The target is a DUF4180 domain-containing protein from Eubacteriales, and the sequence here may be just one domain of it. The site is a mostly helical surface with a few neighboring loop residues, and the binder is a 124-residue nanobody. All structures and binding outcomes below are computational estimates, and none has been measured.

The target sequence: MNTIVKNGVTISVADRTLRLESVQDILDLIVSASFMAHSAGVVVFRETLPERFFDLKSGLAGDMLQKFSNYNLRLAIVGDFSGYTSKSLKDFIYECNKGRLIFFKPDLEAAADALSSV

The starting nanobody: QVQLVESGGGLVQAGGSLRLSCAASERLSDNYITGWFRQAPGKEREFVAAIRQRLGITDYADSVKGRFTISRDNNKNTISLQMNSLKPEDTAVYYCAAVSLEDVLEGIGEYEHWGQGTQVTVSS

Structure prediction before any mutation:
Amino acid sequence: MNTIVKNGVTISVADRTLRLESVQDILDLIVSASFMAHSAGVVVFRETLPERFFDLKSGLAGDMLQKFSNYNLRLAIVGDFSGYTSKSLKDFIYECNKGRLIFFKPDLEAAADALSSV
Amino acid sequence: QVQLVESGGGLVQAGGSLRLSCAASERLSDNYITGWFRQAPGKEREFVAAIRQRLGITDYADSVKGRFTISRDNNKNTISLQMNSLKPEDTAVYYCAAVSLEDVLEGIGEYEHWGQGTQVTVSS
């Protein structure tokens, strides 16, 4: 897993080929970023997450994202979110981006800026 | 309980290749992080590479990126380090190490199981 350093913050960037299907996969990612790479933040690409992550009724997003809070690791998800029509999902993305822990950003540069500006 | 044994070290000319192997005394679960460290004479032990077996997530020291590849075999009981384009500064004793996901999540900050090491010598 590649790392970048921006504004003194170490950020891990997950490979686009990963498939993050379960909460266990998220725990493995968190340990890889925090223990192996000593990162304060991690970037994942939208295509590494299953479609049911973006169906909020599935509960998967809540379950996965709670782990980042539990282990004090910040997350940015990189992708194009403009095609989603669900109001609850749009509202969720908007509220996350107003916070400090979870970000939805269009590209790696924007993700790294968000993860390094705290 | 887990015992790790390295093999594949030796003498090689600069620019050459070696493949190190790390065998575990028992089958490691997908819940282990395994890695390679090295120690040159008069220096502190340094990180080389690590792999998270469940997802196959890898990490490398900057000094070896693009030259070394960590991998695991199909039975997940052996972790390998393919070393290409070797340089004299790669000369060291190489150690295999492991730690469980559970222990890391409970706050263990270091690898818990270590092999005895295998010597790699790169001559100019």
């Amino acid at each position: 897993m590649n790392t970048i350093v921006k504004n003194g913050v170490t950020i891990s960037v997950a490979d686009r080929t990963l498939r993050l299907e379960s909460v266990q996969d998220i725990l493995d990612l968190i340990v890889s970023a925090s223990f192996m790479a000593h990162s304060a933040g991690v970037v994942v690409f939208r295509e590494t997450l299953p479609e049911r992550f973006f169906d909020l009724k599935s509960g998967l997003a809540g379950d996965m994202l709670q782990k980042f809070s539990n282990y004090n690791l910040r997350l940015a998800i990189v992708g194009d979110f403009s095609g989603y029509t669900s109001k609850s999902l749009k509202d969720f993305i908007y509220e996350c981006n107003k916070g400090r822990l979870i970000f939805f950003k269009p590209d790696l540069e924007a993700a790294a800026d968000a993860l390094s500006s705290v | 309980q887990v015992q790790l044994v390295e093999s594949g070290g030796g003498l090689v000319q600069a620019g050459g290749s070696l493949r190190l192997s790390c065998a575990a005394s028992e089958r490691l679960s997908d819940n282990y992080i395994t890695g390679w460290f090295r120690q040159a004479p008069g220096k502190e032990r340094e990180f080389v590479a690590a792999i998270r077996q469940r997802l196959g997530i890898t990490d490398y020291a900057d000094s070896v990126k693009g030259r070394f590849t960590i991998s695991r075999d199909n039975n997940k009981n052996t972790i390998s380090l393919q070393m290409n384009s070797l340089k004299p500064e790669d000369t060291a004793v190489y150690y295999c190490a492991a730690v469980s996901l559970e222990d890391v999540l409970e706050g263990i900050g270091e690898y818990e199981h270590w092999g005895q090491g295998t010597q790699v010598t790169v001559s100019s």

Numbering runs sequentially along each chain, without an antibody scheme. Every substitution is in the nanobody, and each design is built on and compared with the reference, the best design so far.

Binder L55, in CDR2, rests against target D25 and D28, while L101, in CDR3, touches target V31. Does predicted binding go down after L55F+L101N? Yes, it goes down sharply. No reliable binding pose emerges. A bulky ring may crowd position 55, or polar asparagine may suit V31 poorly, but the two effects cannot be separated.

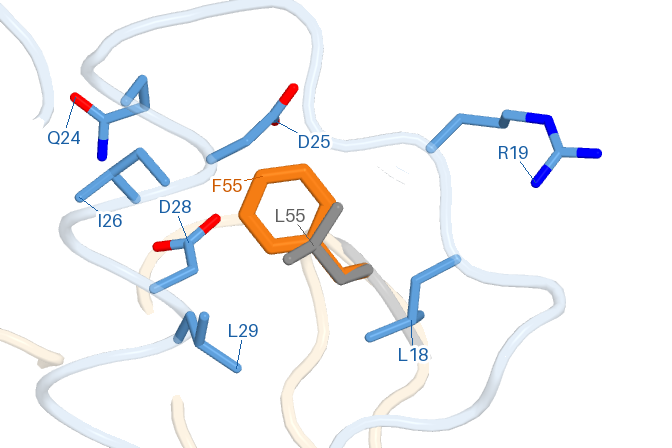
L55F laid onto the earlier pose near target D25, D28 and L29, with the old side chain gray, the new one orange and target residues blue. Throughout, dashed lines are the polar contacts of just the one model drawn; only those that persist from model to model count as bonds in the text.

Binder T58 makes a backbone-to-backbone hydrogen bond with target M1. Is T58Y predicted to bind worse than the reference? No, it is about equivalent, so the reference stays. The tyrosine only grazes target M1 and M36, suggesting that its ring finds little to do.

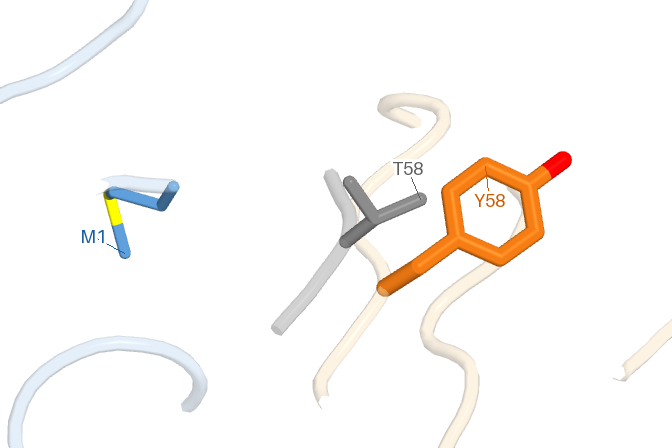
T58Y beside target M1.

Binder I51 and I108 just brush target M36 and F35, respectively. Is I51V+I108L expected to increase affinity? No, little change is expected, and neither is kept. Both replacements remain at the fringe, where swapping similar hydrophobic residues probably matters little.

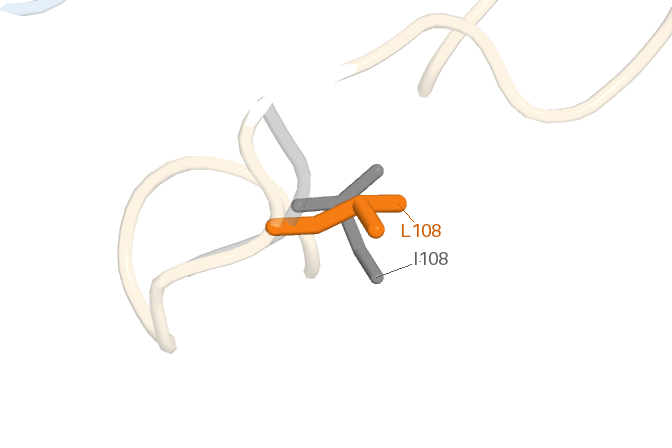
I108L, with no target residue close enough to draw.

Binder R54 lies against target Q24 and forms salt bridges with D25 and D28. Does R54T reduce affinity? Yes, predicted affinity decreases, and the pose becomes uncertain. Short, neutral threonine probably cannot replace arginine's reach and charge beside these acids.

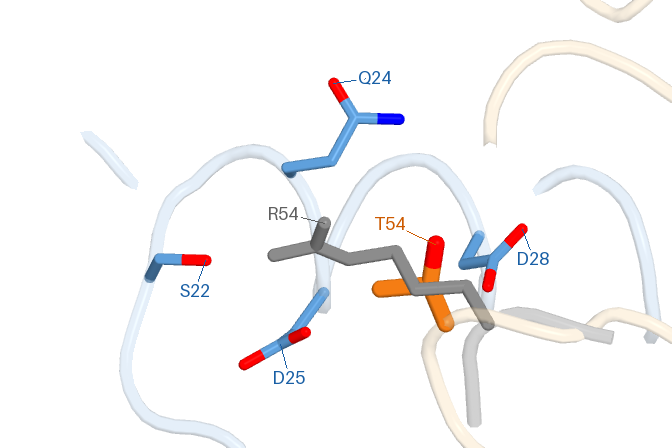
R54T near target S22, Q24, D25 and D28.

Binder L101 touches target V31, and G109 skims target F35. Does binding rise after L101V+G109S? Yes, modelled binding rises, and this becomes the reference. V101 still meets V31 and S109 still skims F35, so the contacts neither explain the gain nor single out a substitution.

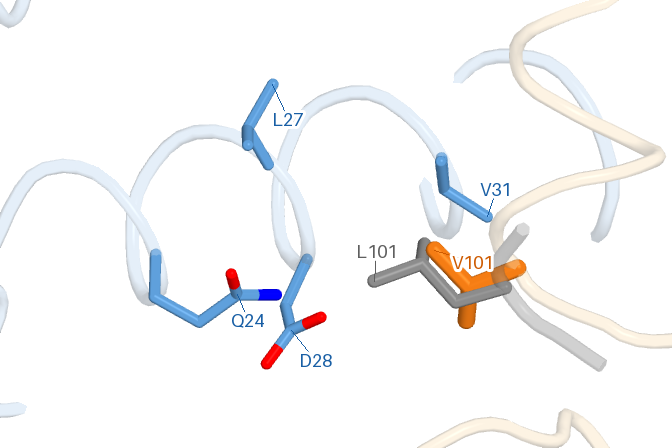
L101V near target Q24, L27, D28 and V31.

Binder L55 sits against target D25 and D28, and V104 against target V31 and F35. Does predicted binding go down with L55R+V104T? Yes, a long way, leaving no dependable pose. Arginine might seem a natural partner for the acids, but it may not fit here, and threonine puts a hydroxyl into a greasy contact. Either could be responsible.

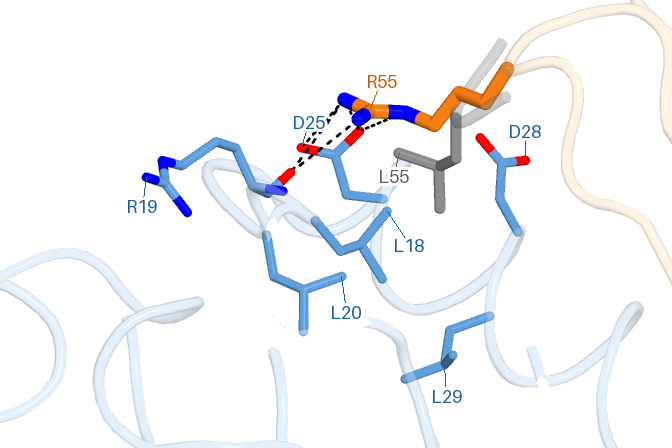
L55R near target L18, D25, D28 and L29.

Binder A50 hardly reaches target M36, while I57 nestles among target M1, L18, L29 and S32. Is A50D+I57M worse than the reference? Yes, it is predicted to bind worse. M57 trades M1 for target D28. Despite some new contacts elsewhere, binder R52 loses its salt bridge to D28, and binder I33 leaves target V31 and F35. The added charge or the longer methionine may be shifting the interface.

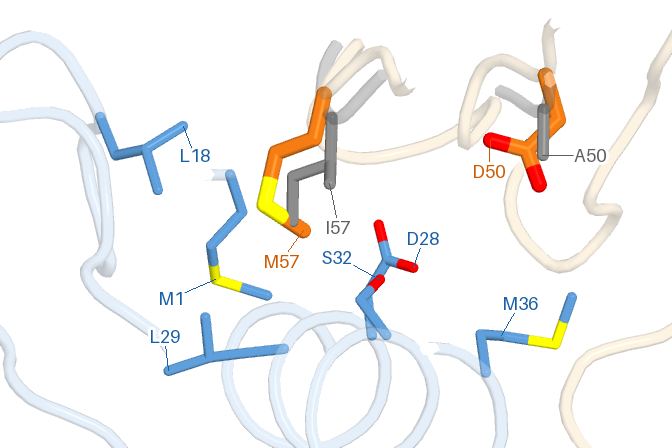
I57M and A50D with target M1, L18, D28, L29, S32 and M36.

Binder T58 bonds to the backbone of target M1, and Y111 leans on target F35. Is T58Y+Y111L expected to increase affinity? No, a decrease is expected. The backbone bond survives, but L111 has no consistent target contact, and several other contacts rearrange. Since T58Y alone is neutral in the starting nanobody, losing the ring at 111 is the likelier cause.

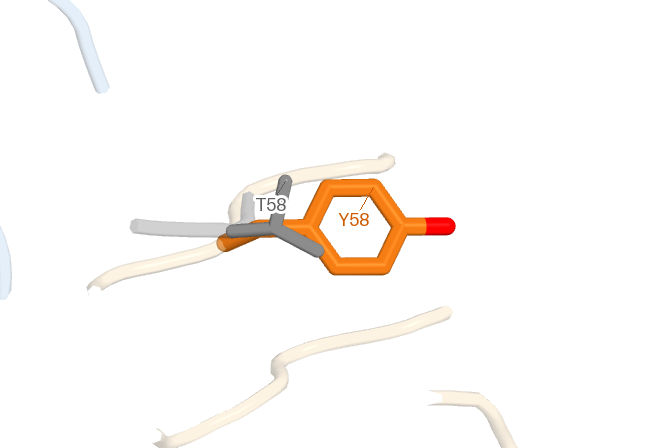
T58Y, with no target residue near enough to show.

Binder I33, in CDR1, touches target V31, F35 and M36, while I57 meets target M1, L18, L29 and S32. Does I33V+I57R reduce affinity? Yes, predicted affinity drops steeply, with no trustworthy pose. Placing a charge among the largely hydrophobic neighbors of position 57 is a plausible cause, though trimming I33 could contribute.

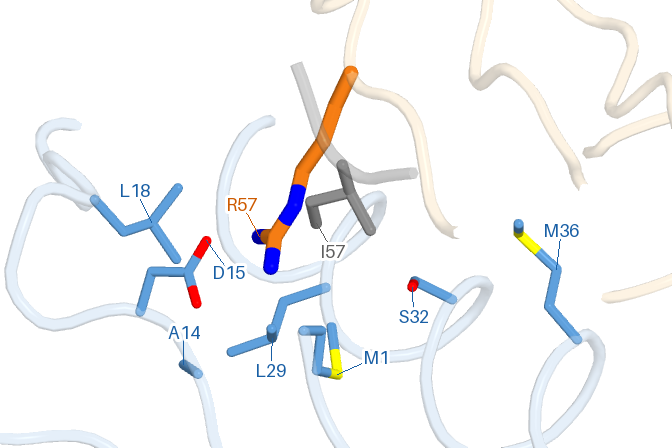
I57R near target M1, L18, L29 and S32.

Binder L105 lies across target L27, V31 and Y71, and E110 grazes target F35. Does binding rise after L105G+E110S? No, computed binding falls. G105 only brushes F35, S110 makes no lasting contact, and binder R52 loses its salt bridge as contacts shift. Glycine probably leaves leucine's hydrophobic patch uncovered, although its effect is not isolated.

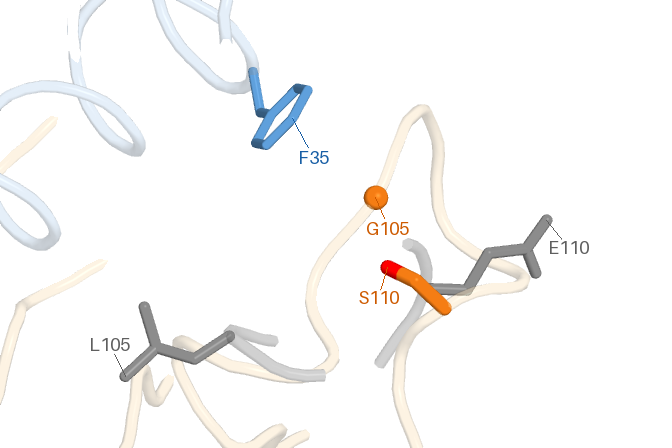
L105G and E110S near target F35, with the old binder laid onto the new pose.

Binder I33 rests on target V31, F35 and M36, whereas I108 scarcely reaches F35. Does predicted binding go down after I33R+I108V? Yes, severely, and no convincing pose is found. Position 108 has already tolerated a conservative swap, so suspicion falls on the long, charged arginine facing a hydrophobic surface.

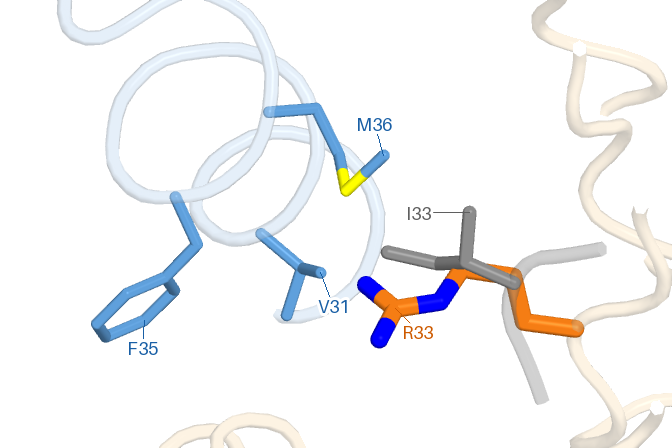
I33R beside target V31, F35 and M36.

Binder R52 presses against target D28 and forms a salt bridge with it. Is R52K predicted to bind worse than the reference? No, it is better, and it is carried forward. Lysine keeps both interactions, while binder R54 stops packing against D28. A slimmer side chain may fit more comfortably, but the contacts offer no clear explanation.

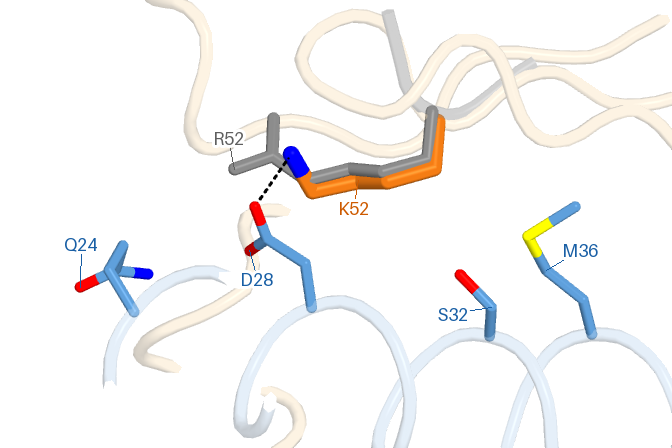
R52K near target Q24, D28, S32 and M36.

Binder I108 makes only glancing contact with target F35. Is I108N expected to increase affinity? No, essentially no change is expected, and the reference stands. Asparagine is just as peripheral, which probably explains why a polar residue is tolerated here.

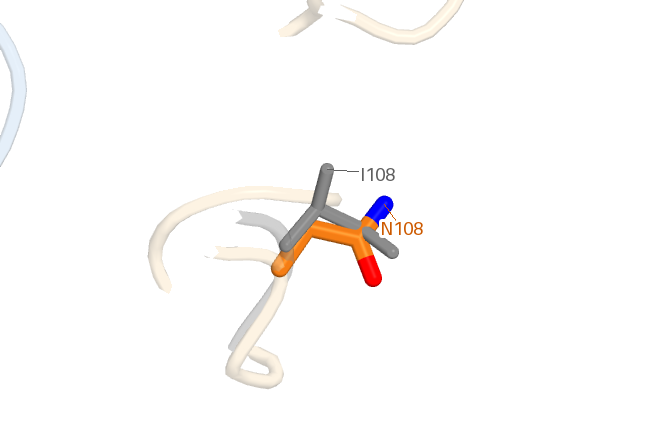
I108N, with no target residue within drawing distance.

Binder R54 now hydrogen bonds to the backbone of target Q24 and pairs with the charges of D25 and D28, while binder S109 skims target F35. Does R54E+S109N reduce affinity? Yes, modelled affinity decreases. E54 retains only a faint touch on D28, and N109 stays marginal. Lost salt bridges and repulsion between acids are the likely reasons, consistent with R54T.

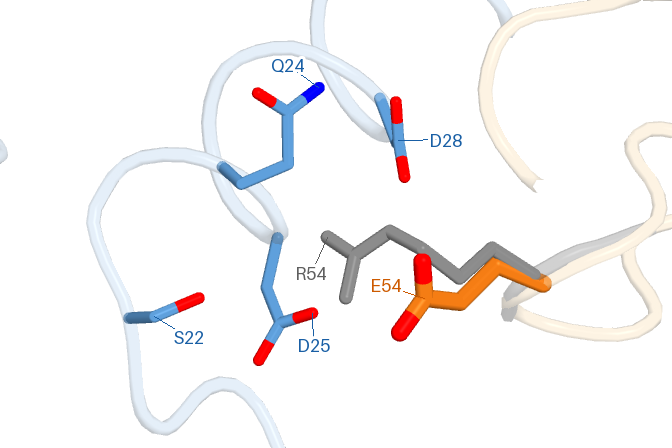
R54E near target S22, Q24, D25 and D28.

Binder T58 holds the backbone of target M1, and L105 covers target L27, V31 and Y71. Does binding rise after T58V+L105D? No, it is predicted to fall. V58 keeps the backbone bond. D105 still touches L27 and gains a hydrogen bond to Y71, but loses V31. That bond probably cannot repay the cost of putting a charge on a hydrophobic patch, though T58V may also play a part.

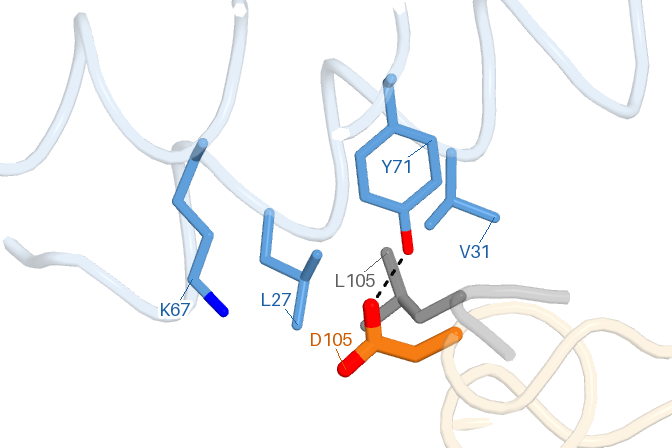
L105D near target L27, V31, K67 and Y71.

Binder K52 forms a salt bridge with target D28, and Y111 rests on target F35. Does predicted binding go down after K52S+Y111F? No, it goes up by a large margin, making this the reference. S52 hydrogen bonds to D28, and F111 stays on F35. Binder L55 gains a backbone hydrogen bond to D28, and V101 reaches target L27. Binder R54 now lies against D28, giving up that salt bridge and its bond to the Q24 backbone. Small serine may let CDR2 settle around D28, but removing tyrosine's hydroxyl could also help.

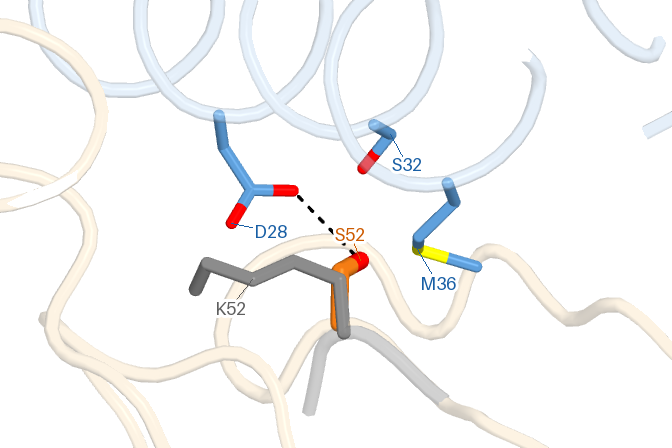
K52S near target D28, S32 and M36.

Binder I57 sits among target M1, L18, L29 and S32, and V101 touches target L27 and V31. Is I57L+V101L worse than the reference? No, predicted binding is about equivalent, and the pair is not kept. L57 has the same partners, while L101 keeps V31 and trades L27 for D28. Both positions seem to accept similar branched side chains, unless opposing effects cancel.

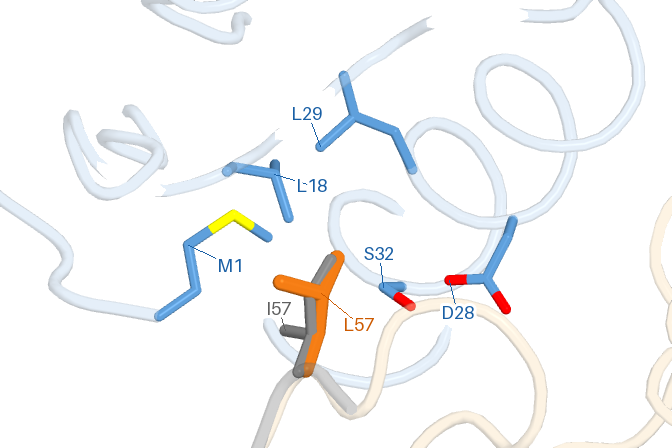
I57L among target M1, L18, D28, L29 and S32.

The best design overall is R52S+L101V+G109S+Y111F, which has a confidently modelled interface and is predicted to bind far better than the starting nanobody.

Its sequence: QVQLVESGGGLVQAGGSLRLSCAASERLSDNYITGWFRQAPGKEREFVAAISQRLGITDYADSVKGRFTISRDNNKNTISLQMNSLKPEDTAVYYCAAVSVEDVLEGISEFEHWGQGTQVTVSS

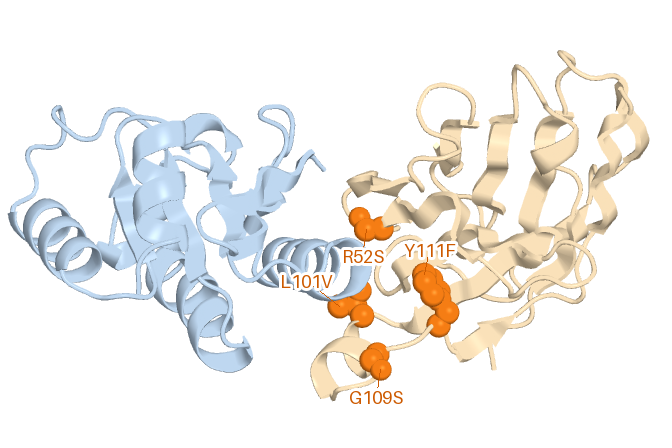
The whole final complex, with the target pale blue, the binder pale orange and side chains that differ from the start as orange spheres.

So what does this target want? Around its acidic D25 and D28, the predictions favor arginine at binder position 54, leucine at 55 and a hydrogen-bonding partner at 52, where serine appears to serve without a charge. Toward target M1, L18 and L29, they favor isoleucine or leucine at binder position 57, with 58 contributing through its backbone.

Across target L27, V31, F35, M36 and Y71, the predictions favor hydrophobic cover from binder I33, A50, V99, V104 and L105, valine or leucine at 101, and an aromatic ring at 111. Peripheral position 108 is forgiving. Although much of the evidence comes from paired substitutions, the predictions argue against removing the positive charge at 54, stripping away the side chain at 105 or the ring at 111, and introducing charges at 33, 50, 55, 57 or 105.